Engineer: The target is an archaeal ester cyclase, possibly just one domain of it: MSIEDNKRIVLRFFEEGPSKGDLRAADELLAPNFALHTPLPSAPGIKGMNDVITACRSAFEHLNVTVEDMVAEEDKVAARFTARGIHKGAFMDLVPTGKSITMTGIEIFRIENGKIAELWGEANLLGLMQQLGILPPLGQ

The starting binder is a nanobody: DVQLQASGGGSVQAGGSLRLSCVASQNLPSNAVVGWYRQVPGSQRERVALIIFGLLAYAGSVEGRFTISRDNAKNSIYLQMNNLKPEDSAVYYCRAYSGTAYWGQGTQVTVSS

The predicted pose of the binder on its target:
Amino acid sequence: MSIEDNKRIVLRFFEEGPSKGDLRAADELLAPNFALHTPLPSAPGIKGMNDVITACRSAFEHLNVTVEDMVAEEDKVAARFTARGIHKGAFMDLVPTGKSITMTGIEIFRIENGKIAELWGEANLLGLMQQLGILPPLGQ
Amino acid sequence: DVQLQASGGGSVQAGGSLRLSCVASQNLPSNAVVGWYRQVPGSQRERVALIIFGLLAYAGSVEGRFTISRDNAKNSIYLQMNNLKPEDSAVYYCRAYSGTAYWGQGTQVTVSS
């Protein structure tokens, strides 16, 4: 698989999973032994990824995830993303706030045999908690 | 099924300190959302302190006086309460969330003038 093929797989995953909520289409891009590394509480593997996508989509109305940039080398793709939505459902046991959110993050994907085999996700969760009013804003 | 058992409540004079403990019957994931809530009769249960995504959040009324902490090896969640005020009198509940939410039994805190 070329680096460009690997980038296309990652972009497709963002479109089908978090943006569209088509879990069947997103799961077809994941290897059977897929490993998920996320700060969010989750089950391991594909089930964990599906649960995270479902939880985020139920918590944030009009959830949209835009891939801003990608870099790739060998079997890895790093994607910088921006997620937007409106907090209308429970999220990690937080009652809905009605607030619009913008959250940025970076995920690293390892591609194996044309499938996503591993994902390391990090996001600006501090900024998210500040936008939801759980933590105060940092200094101005 | 996870059971949470809260303890450490009691009576104390204003300005005093108490330490609440909450022990889980099974290991909770290290990234579980955990917290302490309190309720005065006739009022809704309010969030006092929370550990979420490794961040510590406090209600404004307790900021600087209360400290939430967690010991994953002991499956325990703590609330150190310093400089207690009569307004802090309530039943305190611990809570854990890891896809499912669990509540502890309440422990009464009474602060007298």
């Amino acid at each position: 698989m070329s680096i460009e093929d690997n980038k296309r797989i990652v972009l497709r995953f963002f479109e089908e999973g978090p943006s569209k909520g088509d879990l069947r289409a997103a799961d077809e891009l994941l290897a059977p032994n897929f490993a998920l590394h996320t700060p969010l509480p989750s089950a391991p593997g594909i089930k964990g990824m599906n649960d995270v996508i479902t939880a985020c989509r139920s918590a944030f109305e009009h959830l949209n995830v835009t891939v801003e940039d990608m870099v790739a080398e060998e079997d890895k793709v790093a994607a910088r993303f921006t997620a937007r939505g409106i907090h209308k459902g429970a999220f990690m046991d937080l009652v809905p706030t009605g607030k619009s959110i913008t959250m940025t993050g970076i995920e690293i994907f390892r591609i194996e045999n044309g499938k996503i085999a591993e994902l390391w996700g990090e996001a600006n969760l501090l900024g998210l908690m500040q936008q939801l009013g759980i933590l105060p804003p940092l200094g101005q | 099924d996870v059971q949470l058992q809260a303890s450490g409540g009691g009576s104390v004079q204003a300005g005093g300190s108490l330490r609440l403990s909450c022990v889980a019957s099974q290991n909770l994931p290290s990234n579980a959302v955990v917290g302490w809530y309190r309720q005065v009769p006739g009022s809704q249960r309010e969030r006092v302190a929370l550990i979420i995504f490794g961040l510590l959040a406090y209600a404004g009324s307790v900021e600087g006086r209360f400290t939430i902490s967690r010991d994953n090896a002991k499956n325990s969640i703590y609330l150190q309460m310093n400089n207690l005020k009569p307004e802090d009198s309530a039943v305190y509940y611990c809570r854990a969330y890891s896809g499912t939410a669990y509540w502890g039994q309440g422990t009464q805190v009474t602060v007298s003038s």

How does it sit?

Analyst: All structures and binding outcomes here are computed rather than measured. Numbering runs sequentially along each chain, not by an antibody scheme. The binder's CDR2 residues Ile52, Phe53, Leu55 and Ala57 cover a hydrophobic target patch: helical Leu125, Leu126 and Met129, and loop residues Leu40, Phe91, Met92, Leu94, Ile134 and Leu135. In CDR1, Asn31 hydrogen-bonds to the target backbone at Pro39 and Leu40 and touches Pro41. In CDR3, Arg95 forms a salt bridge with the target's Asp93, while Tyr97 rests against Met92 and Asp93.

Engineer: Each step mutates the parent sequence, the best design so far. What do N31E and L50V do together?

Analyst: Predicted binding is much weaker. No reliable pose emerges, so Asn31's hydrogen bonding and the light touch of CDR2's Leu50 on the target's Leu94 and Ile134 have no counterparts to compare. Either mutation could be responsible.

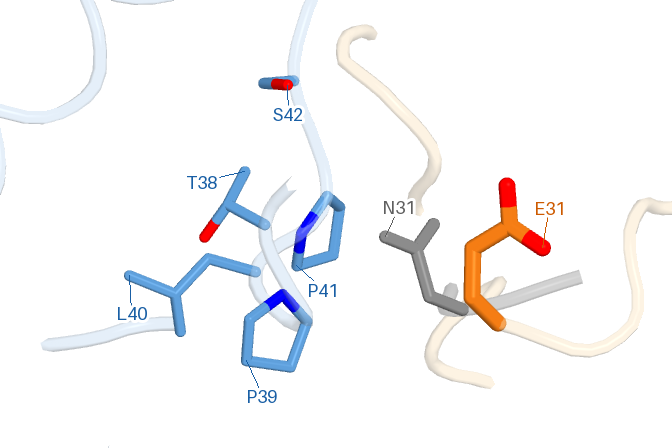
N31E beside target residues Thr38 to Ser42, with the old side chain gray, the new one orange and the target blue. These views use one predicted model apiece and draw its polar contacts as dashes; the text counts only contacts that most of the models share.

Engineer: And N31K?

Analyst: It is a better predicted binder and becomes the parent sequence. Lys31 hydrogen-bonds to the target backbone at Thr38 instead, and lies along Pro39, Leu40 and Pro41. Its longer chain probably lets it cover more of this loop.

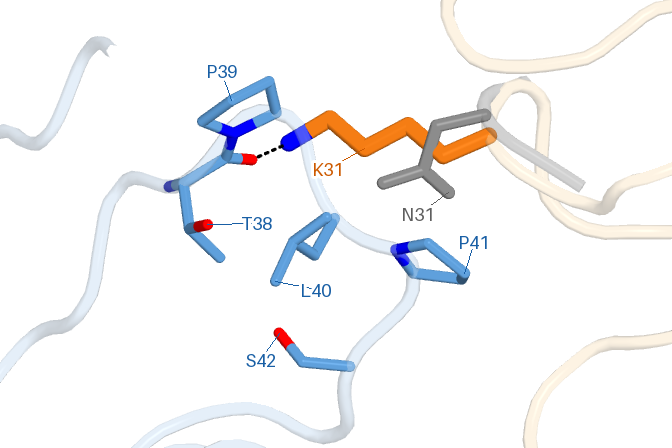
N31K beside target residues Thr38 to Ser42.

Engineer: What about S98D, in CDR3?

Analyst: Predicted binding is essentially unchanged, so the parent sequence stays. Serine and aspartate both just graze the target's Pro41.

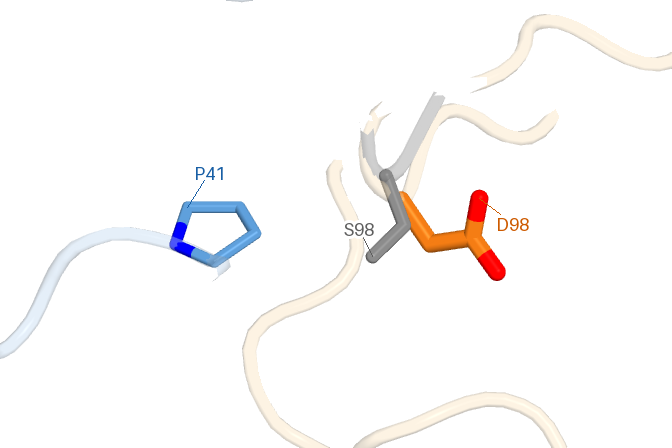
S98D near the target's Pro41.

Engineer: Suppose S98D comes with V33S, in CDR1.

Analyst: The pair outperforms in silico and is carried forward. Position 33 still only brushes the target's Met92, and position 98 its Pro41. Elsewhere, the binder's Ile52 gains contact with Met92, while Arg95 loses packing against Asp93 but keeps its salt bridge. Since S98D alone is neutral, V33S or the combination seems responsible, perhaps by letting neighbors settle differently.

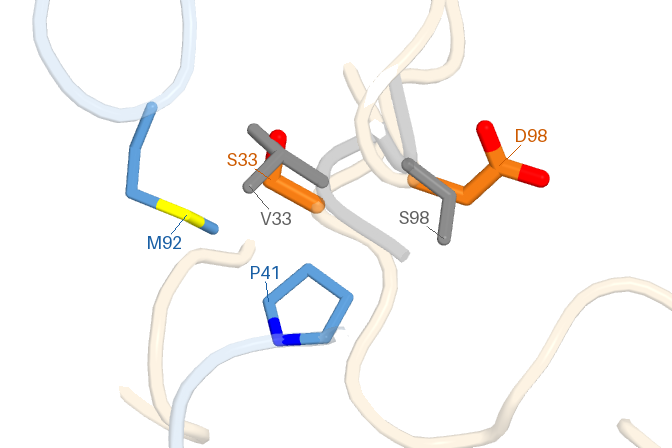
V33S and S98D with the target's Met92 and Pro41.

Engineer: How does R95Q fare?

Analyst: It is a poorer predicted binder. Neutral glutamine hydrogen-bonds to the target's Asp93 but cannot replace the salt bridge, suggesting that the charge matters.

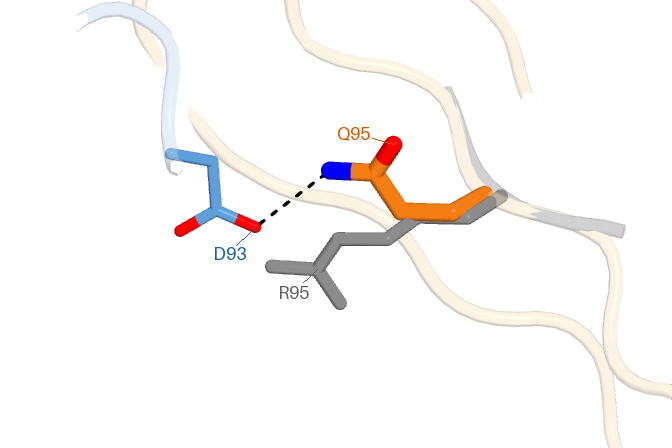
R95Q beside the target's Asp93.

Engineer: Y97N with D98R?

Analyst: The calculation strongly disfavors them. Asn97 touches the target's Met92 and hydrogen-bonds to its backbone, but loses tyrosine's contact with Asp93. Arg98 still just skims Pro41. The binder's Ser33, Leu50 and Arg95 gain contacts with Asp93, while Ala57 leaves Leu135. Losing the ring may be costly, though the mutations aren't separated.

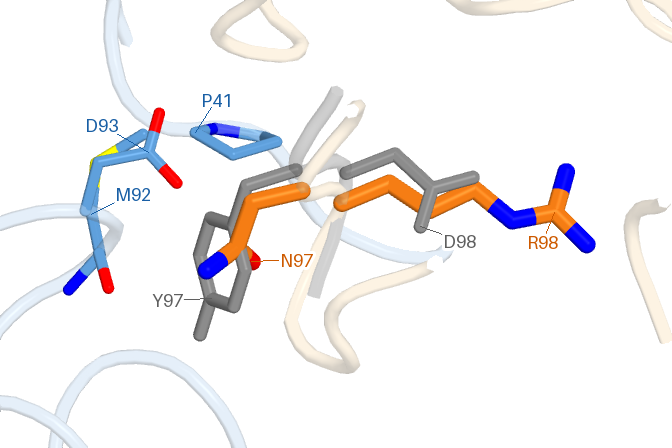
Y97N and D98R with the target's Pro41, Met92 and Asp93.

Engineer: What happens with L55P?

Analyst: It underperforms badly in silico, with no dependable pose. Leu55 lies against the target's Leu126, Met129 and Leu135. Proline has less reach and constrains the backbone, which may distort CDR2.

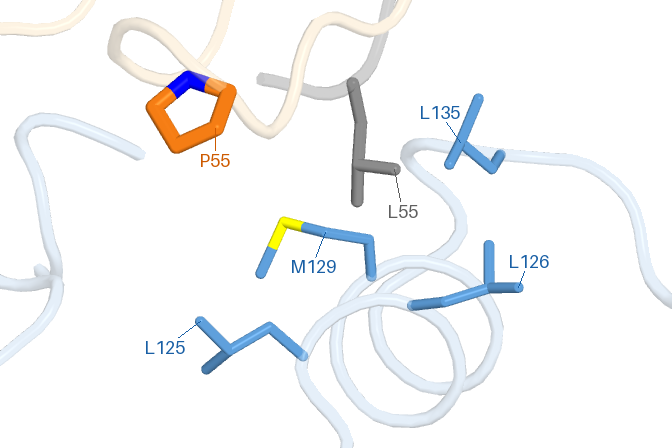
L55P laid onto the parent sequence's pose, near the target's Leu125, Leu126, Met129 and Leu135.

Engineer: And R95L?

Analyst: Predicted binding is far weaker, and the model finds no convincing placement. Leucine offers the target's Asp93 neither arginine's charge nor glutamine's hydrogen bond, plausibly explaining the larger drop.

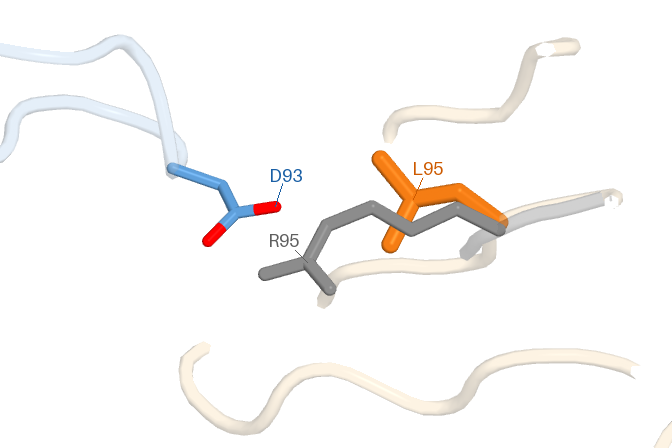
R95L laid onto the parent sequence's pose, beside the target's Asp93.

Engineer: What does I52M do?

Analyst: It makes a much poorer predicted binder. Methionine meets the target's Met92, Leu94 and Met129 just as isoleucine does, and the binder's Arg95 regains packing against Asp93. The contacts don't explain the loss, though isoleucine's stiffer, branched shape may fit better.

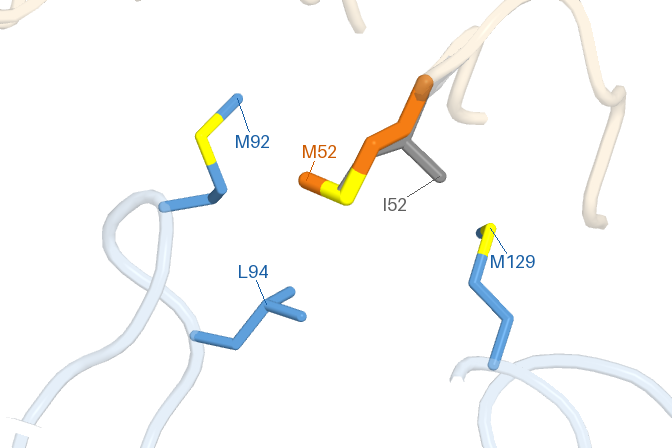
I52M among the target's Met92, Leu94 and Met129.

Engineer: How about L50H?

Analyst: It is heavily disfavored by the calculation, with no trustworthy pose. Leu50 only grazes the target's Leu94 and Ile134, but a polar ring might suit those greasy neighbors poorly or disturb the nanobody itself.

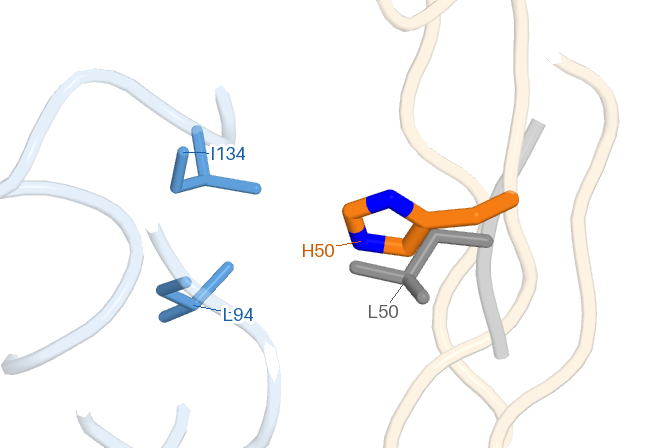
L50H near the target's Leu94 and Ile134.

Engineer: Take L55I together with G99K, in CDR3.

Analyst: Predicted binding is much weaker. Ile55 keeps the target's Leu126 and Leu135 but trades Met129 for Leu125. Gly99 has no consistent contact, whereas Lys99 forms a salt bridge with the target's Asp51 while approaching its like-charged Lys47. Altered packing, repulsion or both could be the cause.

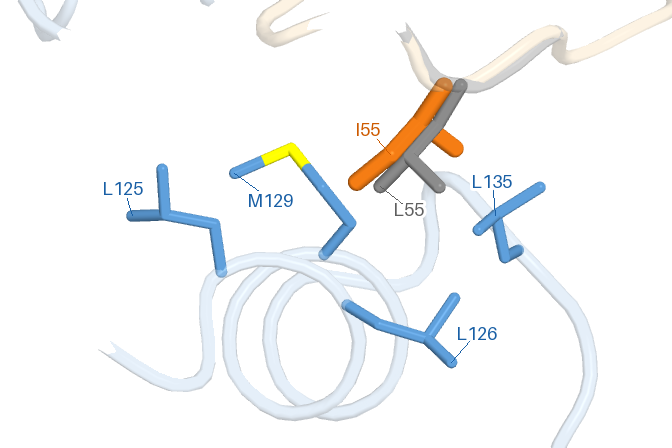
L55I with the target's Leu125, Leu126, Met129 and Leu135.

Engineer: And R95K with G99L?

Analyst: This is a better predicted binder and the new parent sequence. Lys95 keeps the salt bridge to the target's Asp93 and also packs against it. Leu99 reaches Pro41 and Ser42, surface that glycine leaves unused. Either could supply the gain.

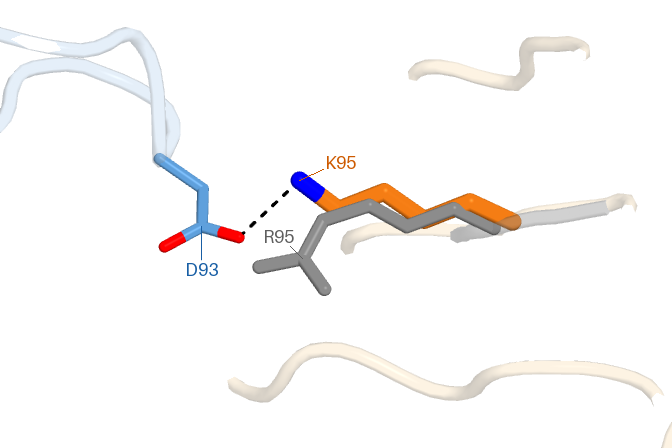
R95K beside the target's Asp93.

Engineer: What follows from S33T and Y97W?

Analyst: They underperform by a wide margin in silico. Thr33, like serine, hardly touches the target's Met92. Trp97 keeps tyrosine's contacts with Met92 and Asp93 and adds Pro41. Extra bulk at either position might strain the fit, but the contacts show no clear cause.

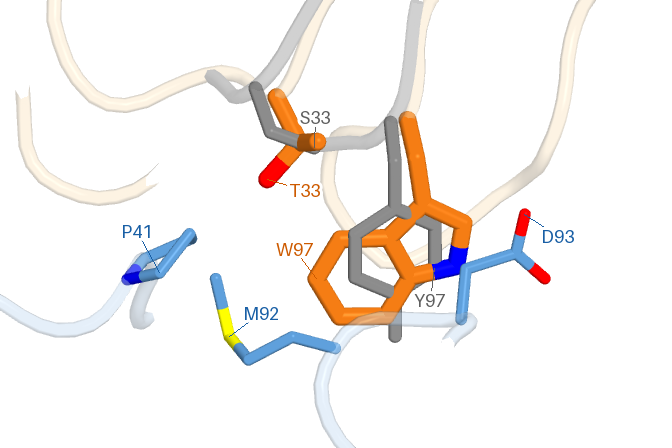
Y97W and S33T with the target's Pro41, Met92 and Asp93.

Engineer: F53W with L99I?

Analyst: The result is a far poorer predicted binder. Trp53 keeps phenylalanine's target partners, Leu40, Phe91, Met92, Leu125 and Met129, and adds a hydrogen bond to Pro39's backbone. Ile99 still meets Pro41 and Ser42, but the binder's Lys31 loses Pro41. The bigger ring may crowd this loop, although L99I could also contribute.

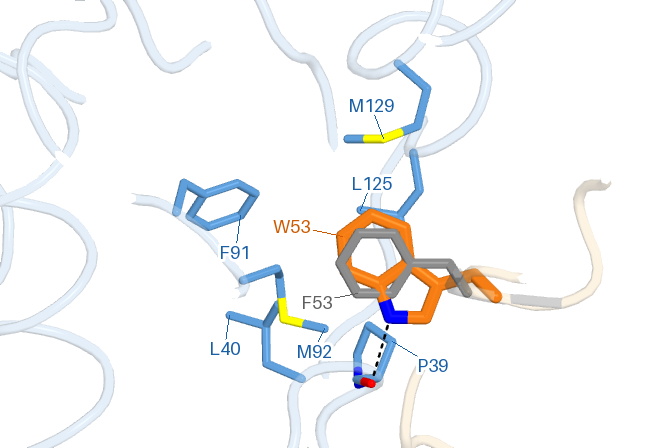
F53W among the target's Pro39, Leu40, Phe91, Met92, Leu125 and Met129.

Engineer: What about L55F and D98S?

Analyst: Predicted binding is weaker. Phe55 adds the target's Leu125 to leucine's contacts, while the binder's Ala57 loses Leu135. Ser98 brushes Pro41 as aspartate does. This step alone cannot assign the loss.

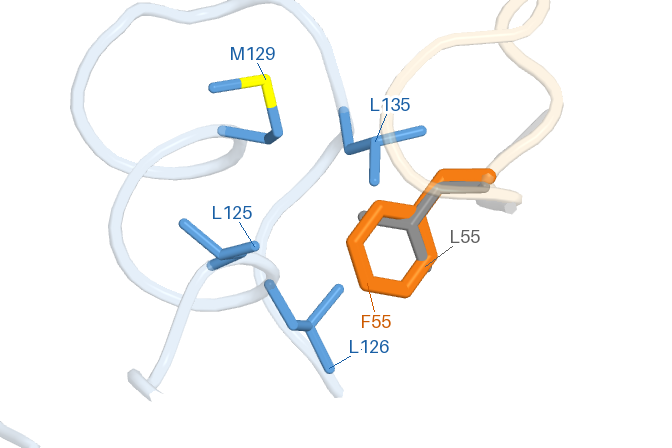
L55F with the target's Leu125, Leu126, Met129 and Leu135.

Engineer: And restoring starting residues with K31N and K95R?

Analyst: The calculation disfavors that. Asn31 hydrogen-bonds to the target backbone at Pro39 and Leu40 rather than Thr38, and no longer packs against Pro39. Arg95 engages Asp93 as lysine does, and the binder's Leu99 loses Ser42. This fits the earlier preference for Lys31, without isolating position 95.

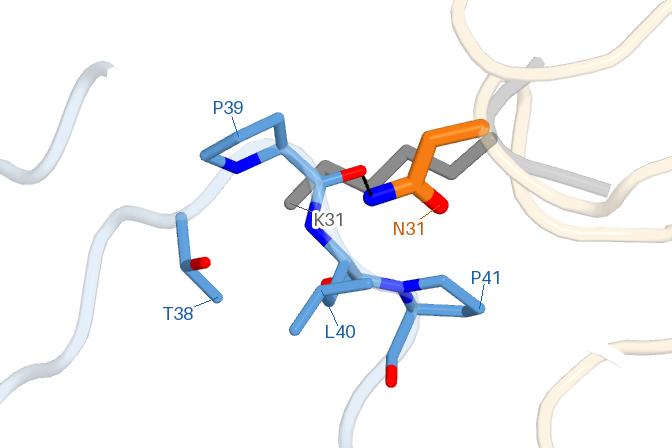
K31N beside target residues Thr38 to Pro41.

Engineer: How does Y97T do?

Analyst: Predicted binding is far weaker. Threonine still touches the target's Met92 and Asp93, but the interface shifts. The binder's Lys31 picks up Leu40 and its framework Tyr37 hydrogen-bonds to Asp93, while Ala57 loses Ile134 and Leu99 loses Pro41 and Ser42. Tyrosine's particular shape may hold the surrounding contacts in place.

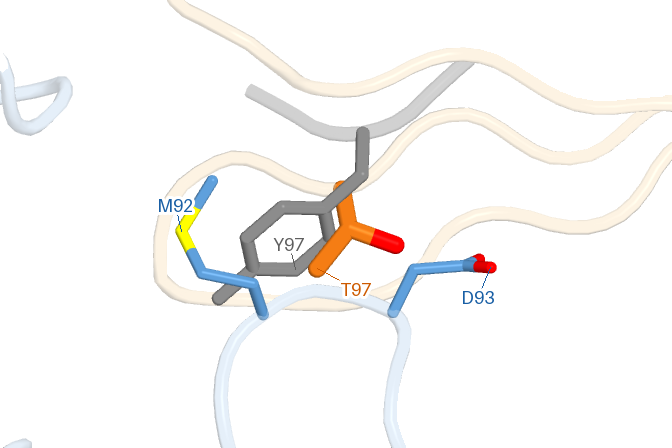
Y97T beside the target's Met92 and Asp93.

Engineer: And L55F by itself?

Analyst: It performs about equally in silico, so the parent sequence stays. Again Phe55 gains the target's Leu125 while Ala57 loses Leu135, perhaps an even trade. That points to D98S, or the combination, behind the earlier loss, although position 98's faint contact doesn't explain why.

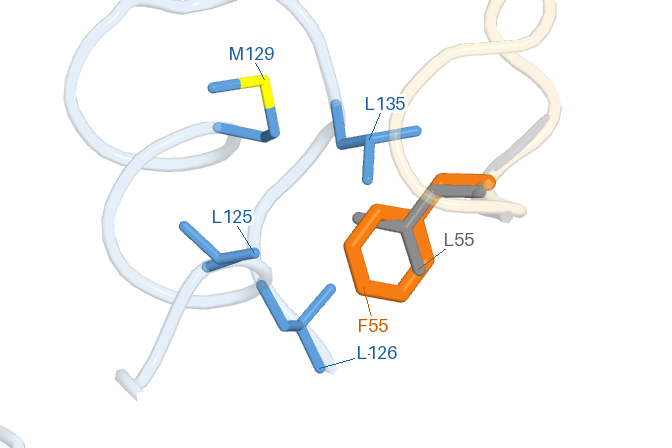
L55F with the target's Leu125, Leu126, Met129 and Leu135.

Engineer: Which design is best overall?

Analyst: The one carrying N31K, V33S, R95K, S98D and G99L. It is a far better predicted binder than the start, with a confidently modelled interface.

Its sequence is: DVQLQASGGGSVQAGGSLRLSCVASQNLPSKASVGWYRQVPGSQRERVALIIFGLLAYAGSVEGRFTISRDNAKNSIYLQMNNLKPEDSAVYYCKAYDLTAYWGQGTQVTVSS

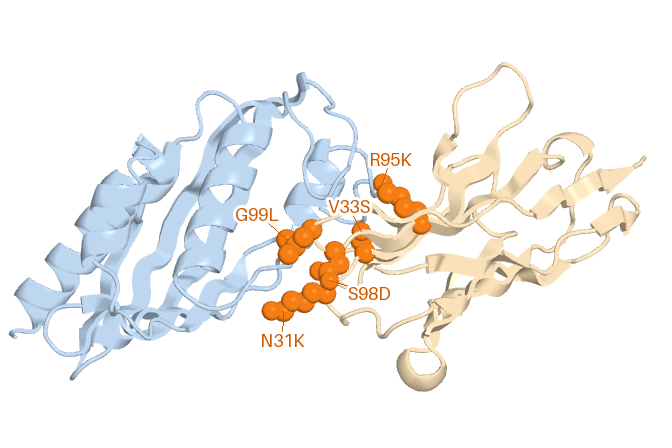
The final complex, with the target pale blue, the binder pale orange and side chains that differ from the start as orange spheres.

Engineer: So what does this target want from a binder?

Analyst: The predictions favor a hydrophobic CDR2 over the patch around the target's Met92 and Met129: Ile52, Phe53, Ala57, and leucine or phenylalanine at 55. They favor a positive charge at binder position 95 facing Asp93, with Tyr97 alongside. Against the target loop from Thr38 to Ser42, they favor long Lys31 and, less certainly, hydrophobic Leu99. Ser33 and Asp98 are favored together despite minimal contact.

They disfavor a neutral side chain at 95, proline at 55, methionine at 52, histidine at 50 and threonine at 97. Tryptophan at 53 or 97, asparagine at 97 and lysine at 99 also fare poorly, though only alongside other mutations. Extra contacts do not reliably strengthen predicted binding, and preserving the fit of neighboring residues appears to matter more.